# Refining a nanobody against ribosomal protein uL16

The starting design is a nanobody (VHH) set against large ribosomal subunit protein uL16 from Pseudomonadota. All structures and binding outcomes here are computer predictions, not measurements.

Target sequence: MLQPTRLKYRKQQKGRNTGIATRGNKVSFGEFGLKAVGRGRLTARQIEAARRAMTRHIKRGGRIWIRVFPDKPITEKPIQVRMGGGKGNVEYYIAEIKPGKVLYEMDGVPEELAREAFELAAAKLPIPTTFVVRQVGQ

Starting nanobody: QVQLQESGGGLVQAGGSLRLSCVASGRTFNSYFDVWFRQAPGKERKFVAAIMADATKYAESVKGRFTISRDNAKNTVHLQMNSLKPEDTAVYYCHSLDLRRNKNYWGKGTQVTVSS

The predicted pose of the binder on its target:
Amino acid sequence: MLQPTRLKYRKQQKGRNTGIATRGNKVSFGEFGLKAVGRGRLTARQIEAARRAMTRHIKRGGRIWIRVFPDKPITEKPIQVRMGGGKGNVEYYIAEIKPGKVLYEMDGVPEELAREAFELAAAKLPIPTTFVVRQVGQ
Amino acid sequence: QVQLQESGGGLVQAGGSLRLSCVASGRTFNSYFDVWFRQAPGKERKFVAAIMADATKYAESVKGRFTISRDNAKNTVHLQMNSLKPEDTAVYYCHSLDLRRNKNYWGKGTQVTVSS
């Protein structure tokens, strides 16, 4: 157990600082948040599907913030054929997500309703998530 | 069937402004991801700005000078371009991704030329 390894590698640990989002990792706008536990890619379609699921659930009871934006275009295929022809080959857009990134925030609803709405949103997303509450003053 | 038509391009002096419009006929609901790209001669198409719902994103080279907006009632996406530079010279294309049907649409492009 004692280290034959790490060492050197461990402290740095790495992981800690690199395994966690350093920006957008705290609930900042609402009272409740949906935070990524896993790492992965969210497509624009997934982001919108989750937003719609929450909006339908809370109807007119609250407000939702989207804290992710799918700014990376993905092309359909490595083009082997023409140079410069066939452009317009962007197939979809993604956001790359690190663990700890807050994906959505909500307020204006009871906590139980927010949890339910976030569960519906999580069902549309390809990475595991957790419910968080804004820390105010500790 | 969604069809996109850009307009508002033209020749303008450095420091000037243009407003591009992309009219999306046939569009039936608001689950779209709308993007402006530009392509300079001999170069690859490059991202300029995007809008989804009410969130926006800009390429670093245009941030603070360009503003993307959307008028859902008129099915129109706009790109307001201020403080134009010769480097902004390109054909500008609008791109619309239907997030429900997973369909991509492209406009034919509008030329923007910025002279010194």
């Amino acid at each position: 157990m004692l280290q034959p390894t790490r060492l050197k590698y461990r402290k740095q640990q790495k992981g800690r600082n690199t395994g966690i989002a350093t920006r957008g990792n705290k609930v900042s706008f609402g009272e409740f948040g949906l935070k990524a536990v896993g790492r992965g890619r969210l497509t624009a379609r997934q982001i919108e599907a989750a937003r719609r699921a929450m909006t339908r659930h809370i109807k007119r009871g609250g407000r939702i913030w989207i804290r992710v934006f799918p700014d990376k275009p993905i092309t359909e295929k490595p083009i082997q054929v023409r140079m410069g022809g066939g452009k317009g080959n962007v197939e979809y857009y993604i956001a790359e997500i690190k663990p700890g990134k807050v994906l959505y925030e909500m307020d204006g609803v009871p906590e139980e309703l927010a949890r339910e709405a976030f569960e519906l949103a999580a069902a549309k997303l390809p990475i595991p998530t957790t419910f968080v509450v804004r820390q105010v003053g500790q | 069937q969604v069809q996109l038509q850009e307009s508002g391009g033209g020749l303008v002096q450095a420091g000037g402004s243009l407003r591009l419009s992309c009219v999306a006929s046939g569009r039936t609901f608001n689950s779209y991801f709308d993007v402006w790209f530009r392509q300079a001669p001999g170069k690859e198409r490059k991202f300029v700005a995007a809008i989804m719902a009410d969130a926006t994103k800009y390429a670093e080279s245009v941030k603070g000078r360009f503003t993307i907006s959307r008028d859902n009632a008129k099915n129109t996406v706009h790109l307001q371009m201020n403080s134009l530079k010769p480097e902004d010279t390109a054909v500008y294309y609008c791109h619309s991704l239907d997030l429900r049907r997973n369909k991509n649409y492209w406009g034919k492009g509008t030329q923007v030329t910025v002279s010194s």

Residues are numbered sequentially along each chain, not by an antibody scheme. The nanobody's CDR1 and CDR2 cover the target's F69, P70 and Y93, while CDR3 reaches from a helix bearing A44, R45, E48 and R52 across to V90 and E91. Framework residues also touch the target. Each candidate mutates the nanobody and is compared with the reference, the best design so far.

## 1. L99Y

L99Y is predicted to be severely damaging. In CDR3, L99 rests against the target's A44, R45 and E48, with a backbone hydrogen bond to R45. The candidate has no reliable pose, so we can only infer that tyrosine fits this helical surface poorly.

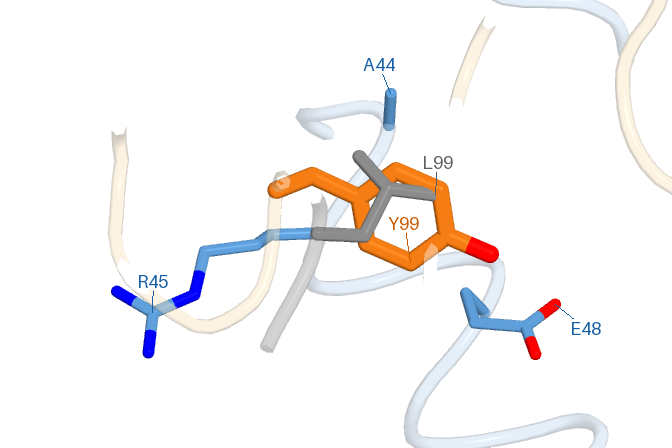
L99Y overlaid on the earlier pose near target A44, R45 and E48, with the old side chain gray, the new one orange and target residues blue. Each close-up shows one of several predicted models, with close polar atoms joined by dashes; the text counts only contacts that most of the models share.

## 2. F33W

With F33W, the modelled interface deteriorates sharply. F33 in CDR1 lies against the target's F69, P70 and Y93. Tryptophan gives no trustworthy pose, perhaps because its double ring is too bulky for the space.

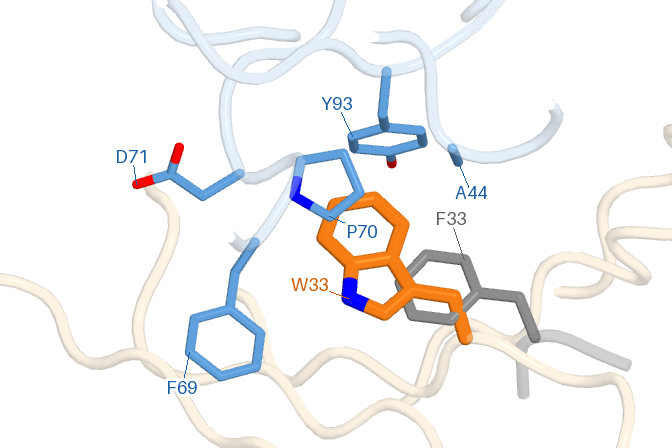
F33W with target A44, F69, P70, D71 and Y93.

## 3. L97K

L97K is expected to enhance affinity and becomes the reference. Leucine at this CDR3 position only grazes the target's Y92 and Y93. Lysine lies along Y92 and hydrogen bonds to the backbone of E91, suggesting that a long chain with a polar tip suits this strand.

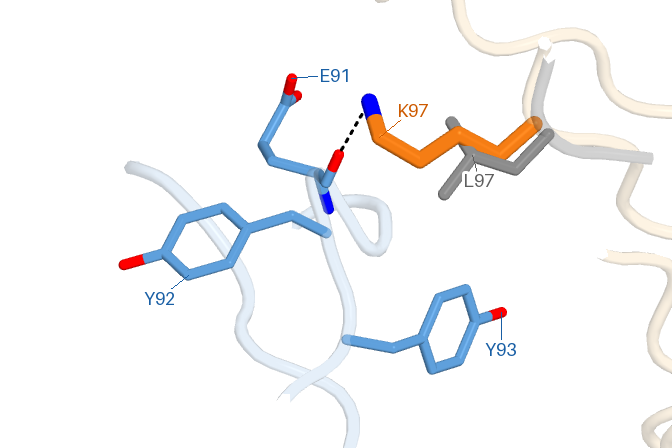
L97K with target E91, Y92 and Y93.

## 4. D54G

D54G is predicted to be tolerated, with no clear gain, and is not kept. Neither aspartate nor glycine makes lasting target contact from this CDR2 position.

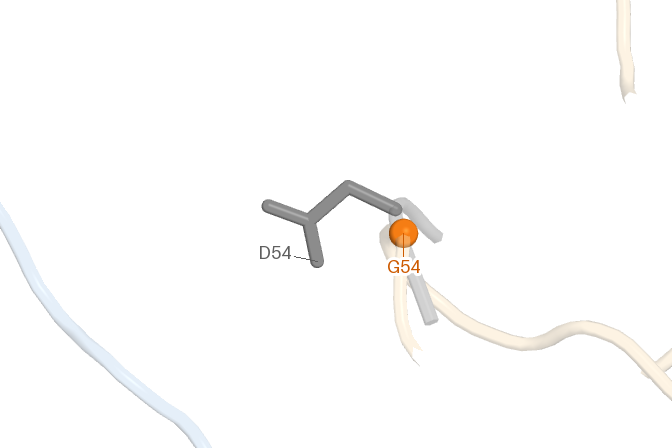
D54G, with no target residue near enough to draw.

## 5. M52W, A53E and K57Y

Together, M52W, A53E and K57Y underperform badly in silico. In the reference's CDR2, M52 touches the target's P70, A53 brushes R51, and K57 contacts F69 and forms a salt bridge with D71. Added bulk or the loss of that charge pair could be responsible, but the pose is uncertain and no single mutation can be blamed.

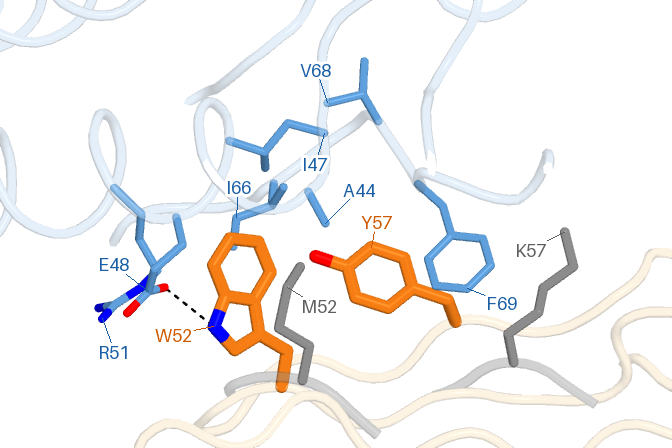
M52W and K57Y with target residues including I47, E48, R51 and F69.

## 6. A53N

A53N is expected to make a stronger binder and is carried forward. Where alanine scarcely reaches the target's R51, asparagine settles against it and hydrogen bonds to E48. A neutral amide, able to both donate and accept hydrogen bonds, plausibly suits these oppositely charged helix residues.

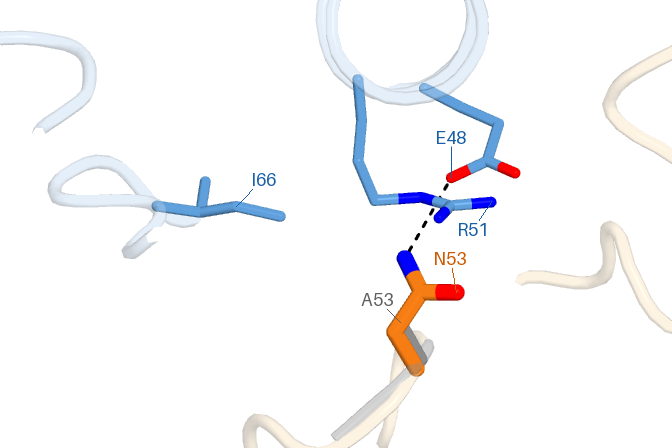
A53N with target E48, R51 and I66.

## 7. A55S

A55S leaves predicted affinity about the same, so the reference stands. Both small side chains touch the target's F69 from CDR2, and the added hydroxyl finds no evident partner.

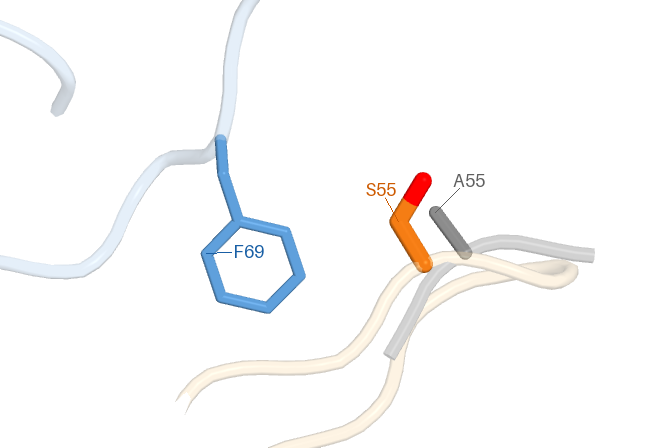
A55S with target F69.

## 8. N102R

N102R is expected to reduce affinity greatly. Either residue at this CDR3 position contacts the target's R45, but arginine brings a second positive charge close to it, making repulsion a likely cause. The nanobody's framework contacts also shift: F37 leaves the target's V90, while W106 picks up K87 and G88.

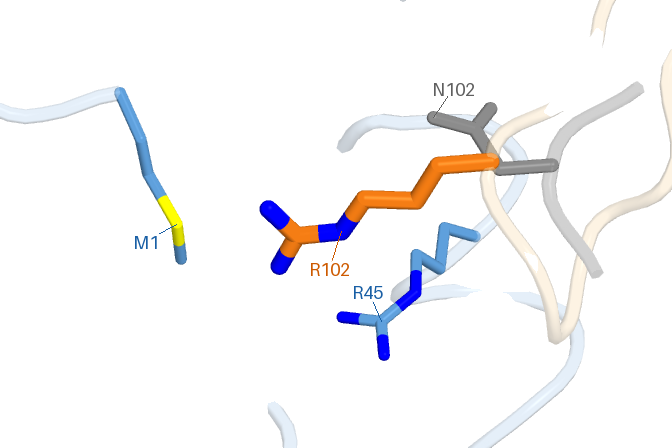
N102R with target M1 and R45.

## 9. F33L

F33L is predicted to be neutral and is not adopted. Leucine retains the target's F69 and Y93 but gives up P70. Elsewhere, the nanobody's M52 gains F69 and W106 gains G88, while F37 loses V90 and K97 loses Y92. Position 33 apparently does not need an aromatic ring.

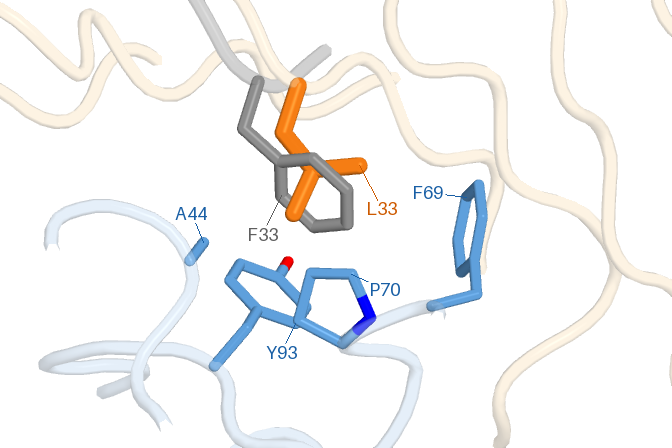
F33L with target A44, F69, P70 and Y93.

## 10. L99G

L99G is expected to give a far weaker binder. Glycine removes the side chain that covers the target's A44, R45 and E48, and no dependable pose emerges. Since tyrosine also fares poorly, leucine's particular size and shape seem to matter.

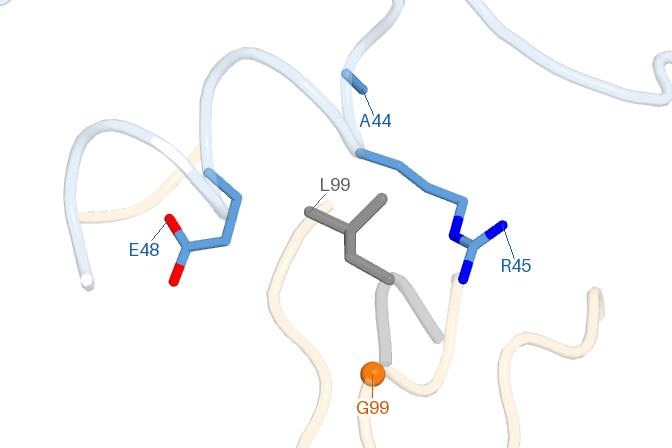
L99G overlaid on the earlier pose near target A44, R45 and E48.

## 11. F33Y

F33Y performs about as well as the reference in silico and is not retained. Tyrosine keeps the target's F69, P70 and Y93, adds A44 and hydrogen bonds to the backbone of P70. The nanobody's M52, W106 and F37 shift contacts as they do with F33L. The new bond brings no clear benefit, which the contacts alone do not explain.

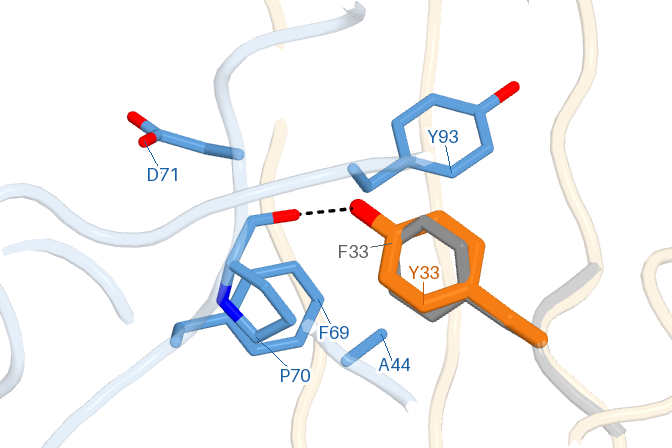
F33Y, with the old binder overlaid on the new pose, near target A44, F69, P70 and Y93.

## 12. N53E, L99F and N104Y

With N53E, L99F and N104Y, the modelled interface deteriorates greatly. The candidate replaces the leucine on the target's helix and two hydrogen-bonding asparagines: N53, paired with the target's E48, and N104 in CDR3, paired with the E91 backbone. Glutamate might repel E48, and either ring might fit poorly, but no reliable pose is found and the effects cannot be separated.

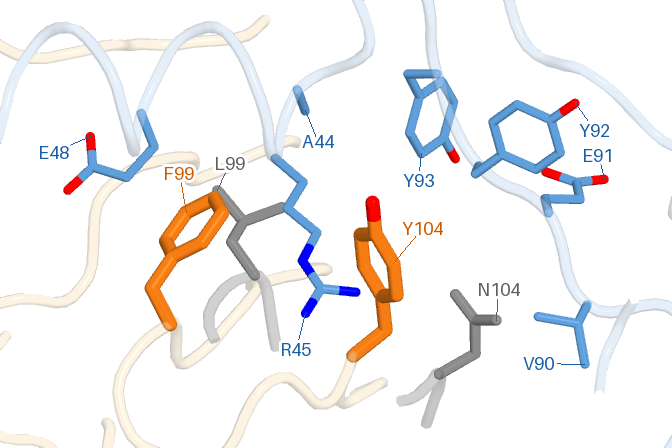
L99F and N104Y with target residues including A44, R45, E48 and E91.

## 13. F33I, L99A and N104H

The combination of F33I, L99A and N104H is predicted to be highly damaging. It alters the residues facing the target's F69 patch, helix and E91 backbone, respectively, and the resulting pose is uncertain. The glycine result makes shortening L99 a suspect, though this candidate cannot establish that.

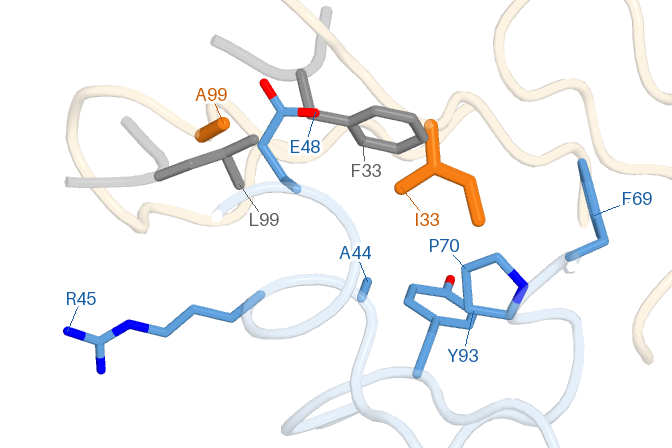
L99A and F33I with target A44, R45, E48, F69, P70 and Y93.

## 14. K57T

K57T underperforms in silico. Threonine still touches the target's F69 but loses D71 and its salt bridge, the likeliest explanation. The nanobody's R100 also loses a backbone hydrogen bond to the target's R45, and a new contact between M52 and F69 appears not to compensate.

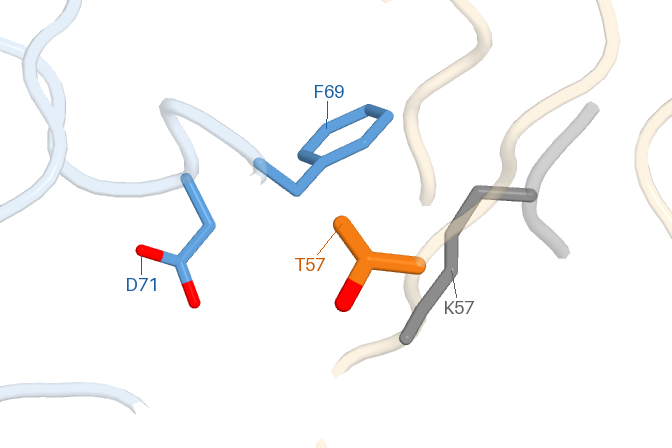
K57T with target F69 and D71.

## 15. V35I

V35I is expected to reduce affinity. Both residues meet the target's Y93 from CDR1, but with isoleucine the nanobody's F37 and W106 lose V90, and N104 loses its hydrogen bond to the E91 backbone. One extra carbon may be enough to push this part of the interface apart.

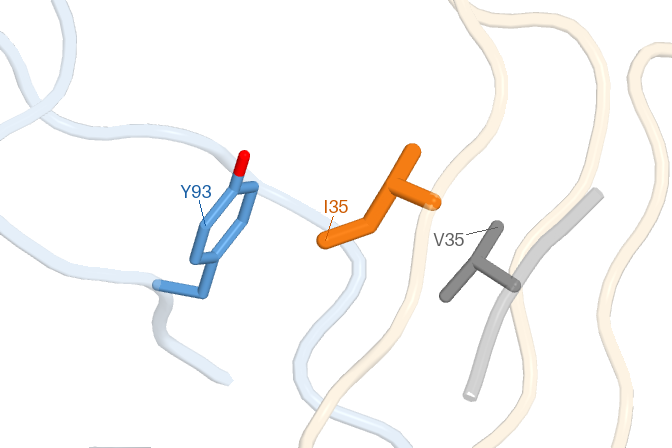
V35I with target Y93.

## 16. F29S, F33I and R100L

Together, F29S, F33I and R100L outperform the reference in silico and are kept. Position 29 in CDR1 makes no lasting target contact before or after. I33 holds the target's F69 and Y93 but releases P70. In CDR3, L100 rests against the target's R52, removing a close pair of positive charges, although the backbone hydrogen bond from position 100 to R45 is lost.

Elsewhere, the nanobody's F37 gains P73 and M52 gains A44 and I47, while N53 no longer lies against R51. Relief of repulsion is a plausible reason for the predicted gain, but none of these mutations is tested alone.

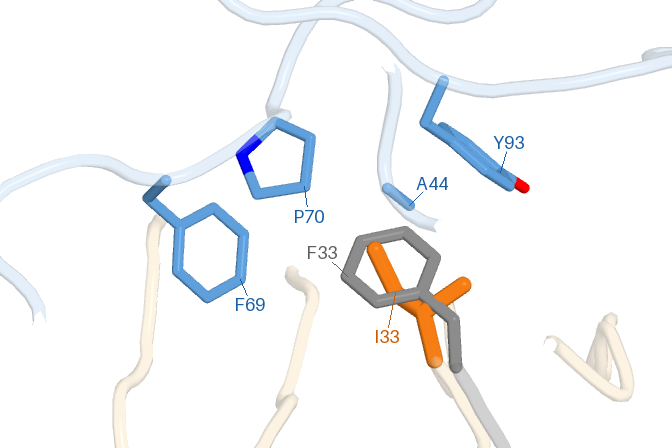
F33I with target A44, F69, P70 and Y93.

## What this target wants from a binder

The best design carries F29S, F33I, A53N, L97K and R100L. It has a confidently modelled interface and is expected to be a much stronger binder than the start.

Final nanobody: QVQLQESGGGLVQAGGSLRLSCVASGRTSNSYIDVWFRQAPGKERKFVAAIMNDATKYAESVKGRFTISRDNAKNTVHLQMNSLKPEDTAVYYCHSKDLLRNKNYWGKGTQVTVSS

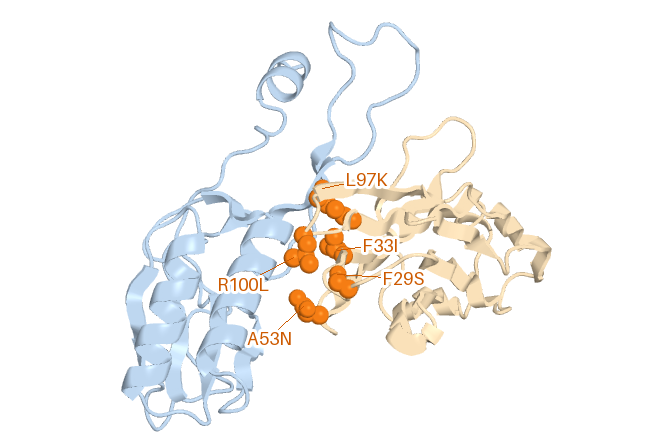
The final complex, with the target pale blue, the nanobody pale orange and side chains that differ from the start as orange spheres.

The predictions favor well-fitted hydrophobic side chains over the target's F69, P70 and Y93, supplied by nanobody positions 33, 35 and 52. Position 33 accepts phenylalanine, leucine, tyrosine and, in the final combination, isoleucine, while position 35 prefers valine to isoleucine. Against the target's helix, they favor leucine at 99, with no replacement tried preserving predicted binding.

Around these contacts, the favored polar residues have specific target partners: N53 with E48 and R51, K57 with D71, and K97 with the E91 backbone, which N104 also bonds to. Positions 54 and 55 tolerate the small substitutions tried.

The predictions argue against tryptophan at 33, losing the salt bridge at 57, and placing arginine at 102 beside the target's R45. More tentatively, they favor an uncharged residue at 100 beside the target's R52.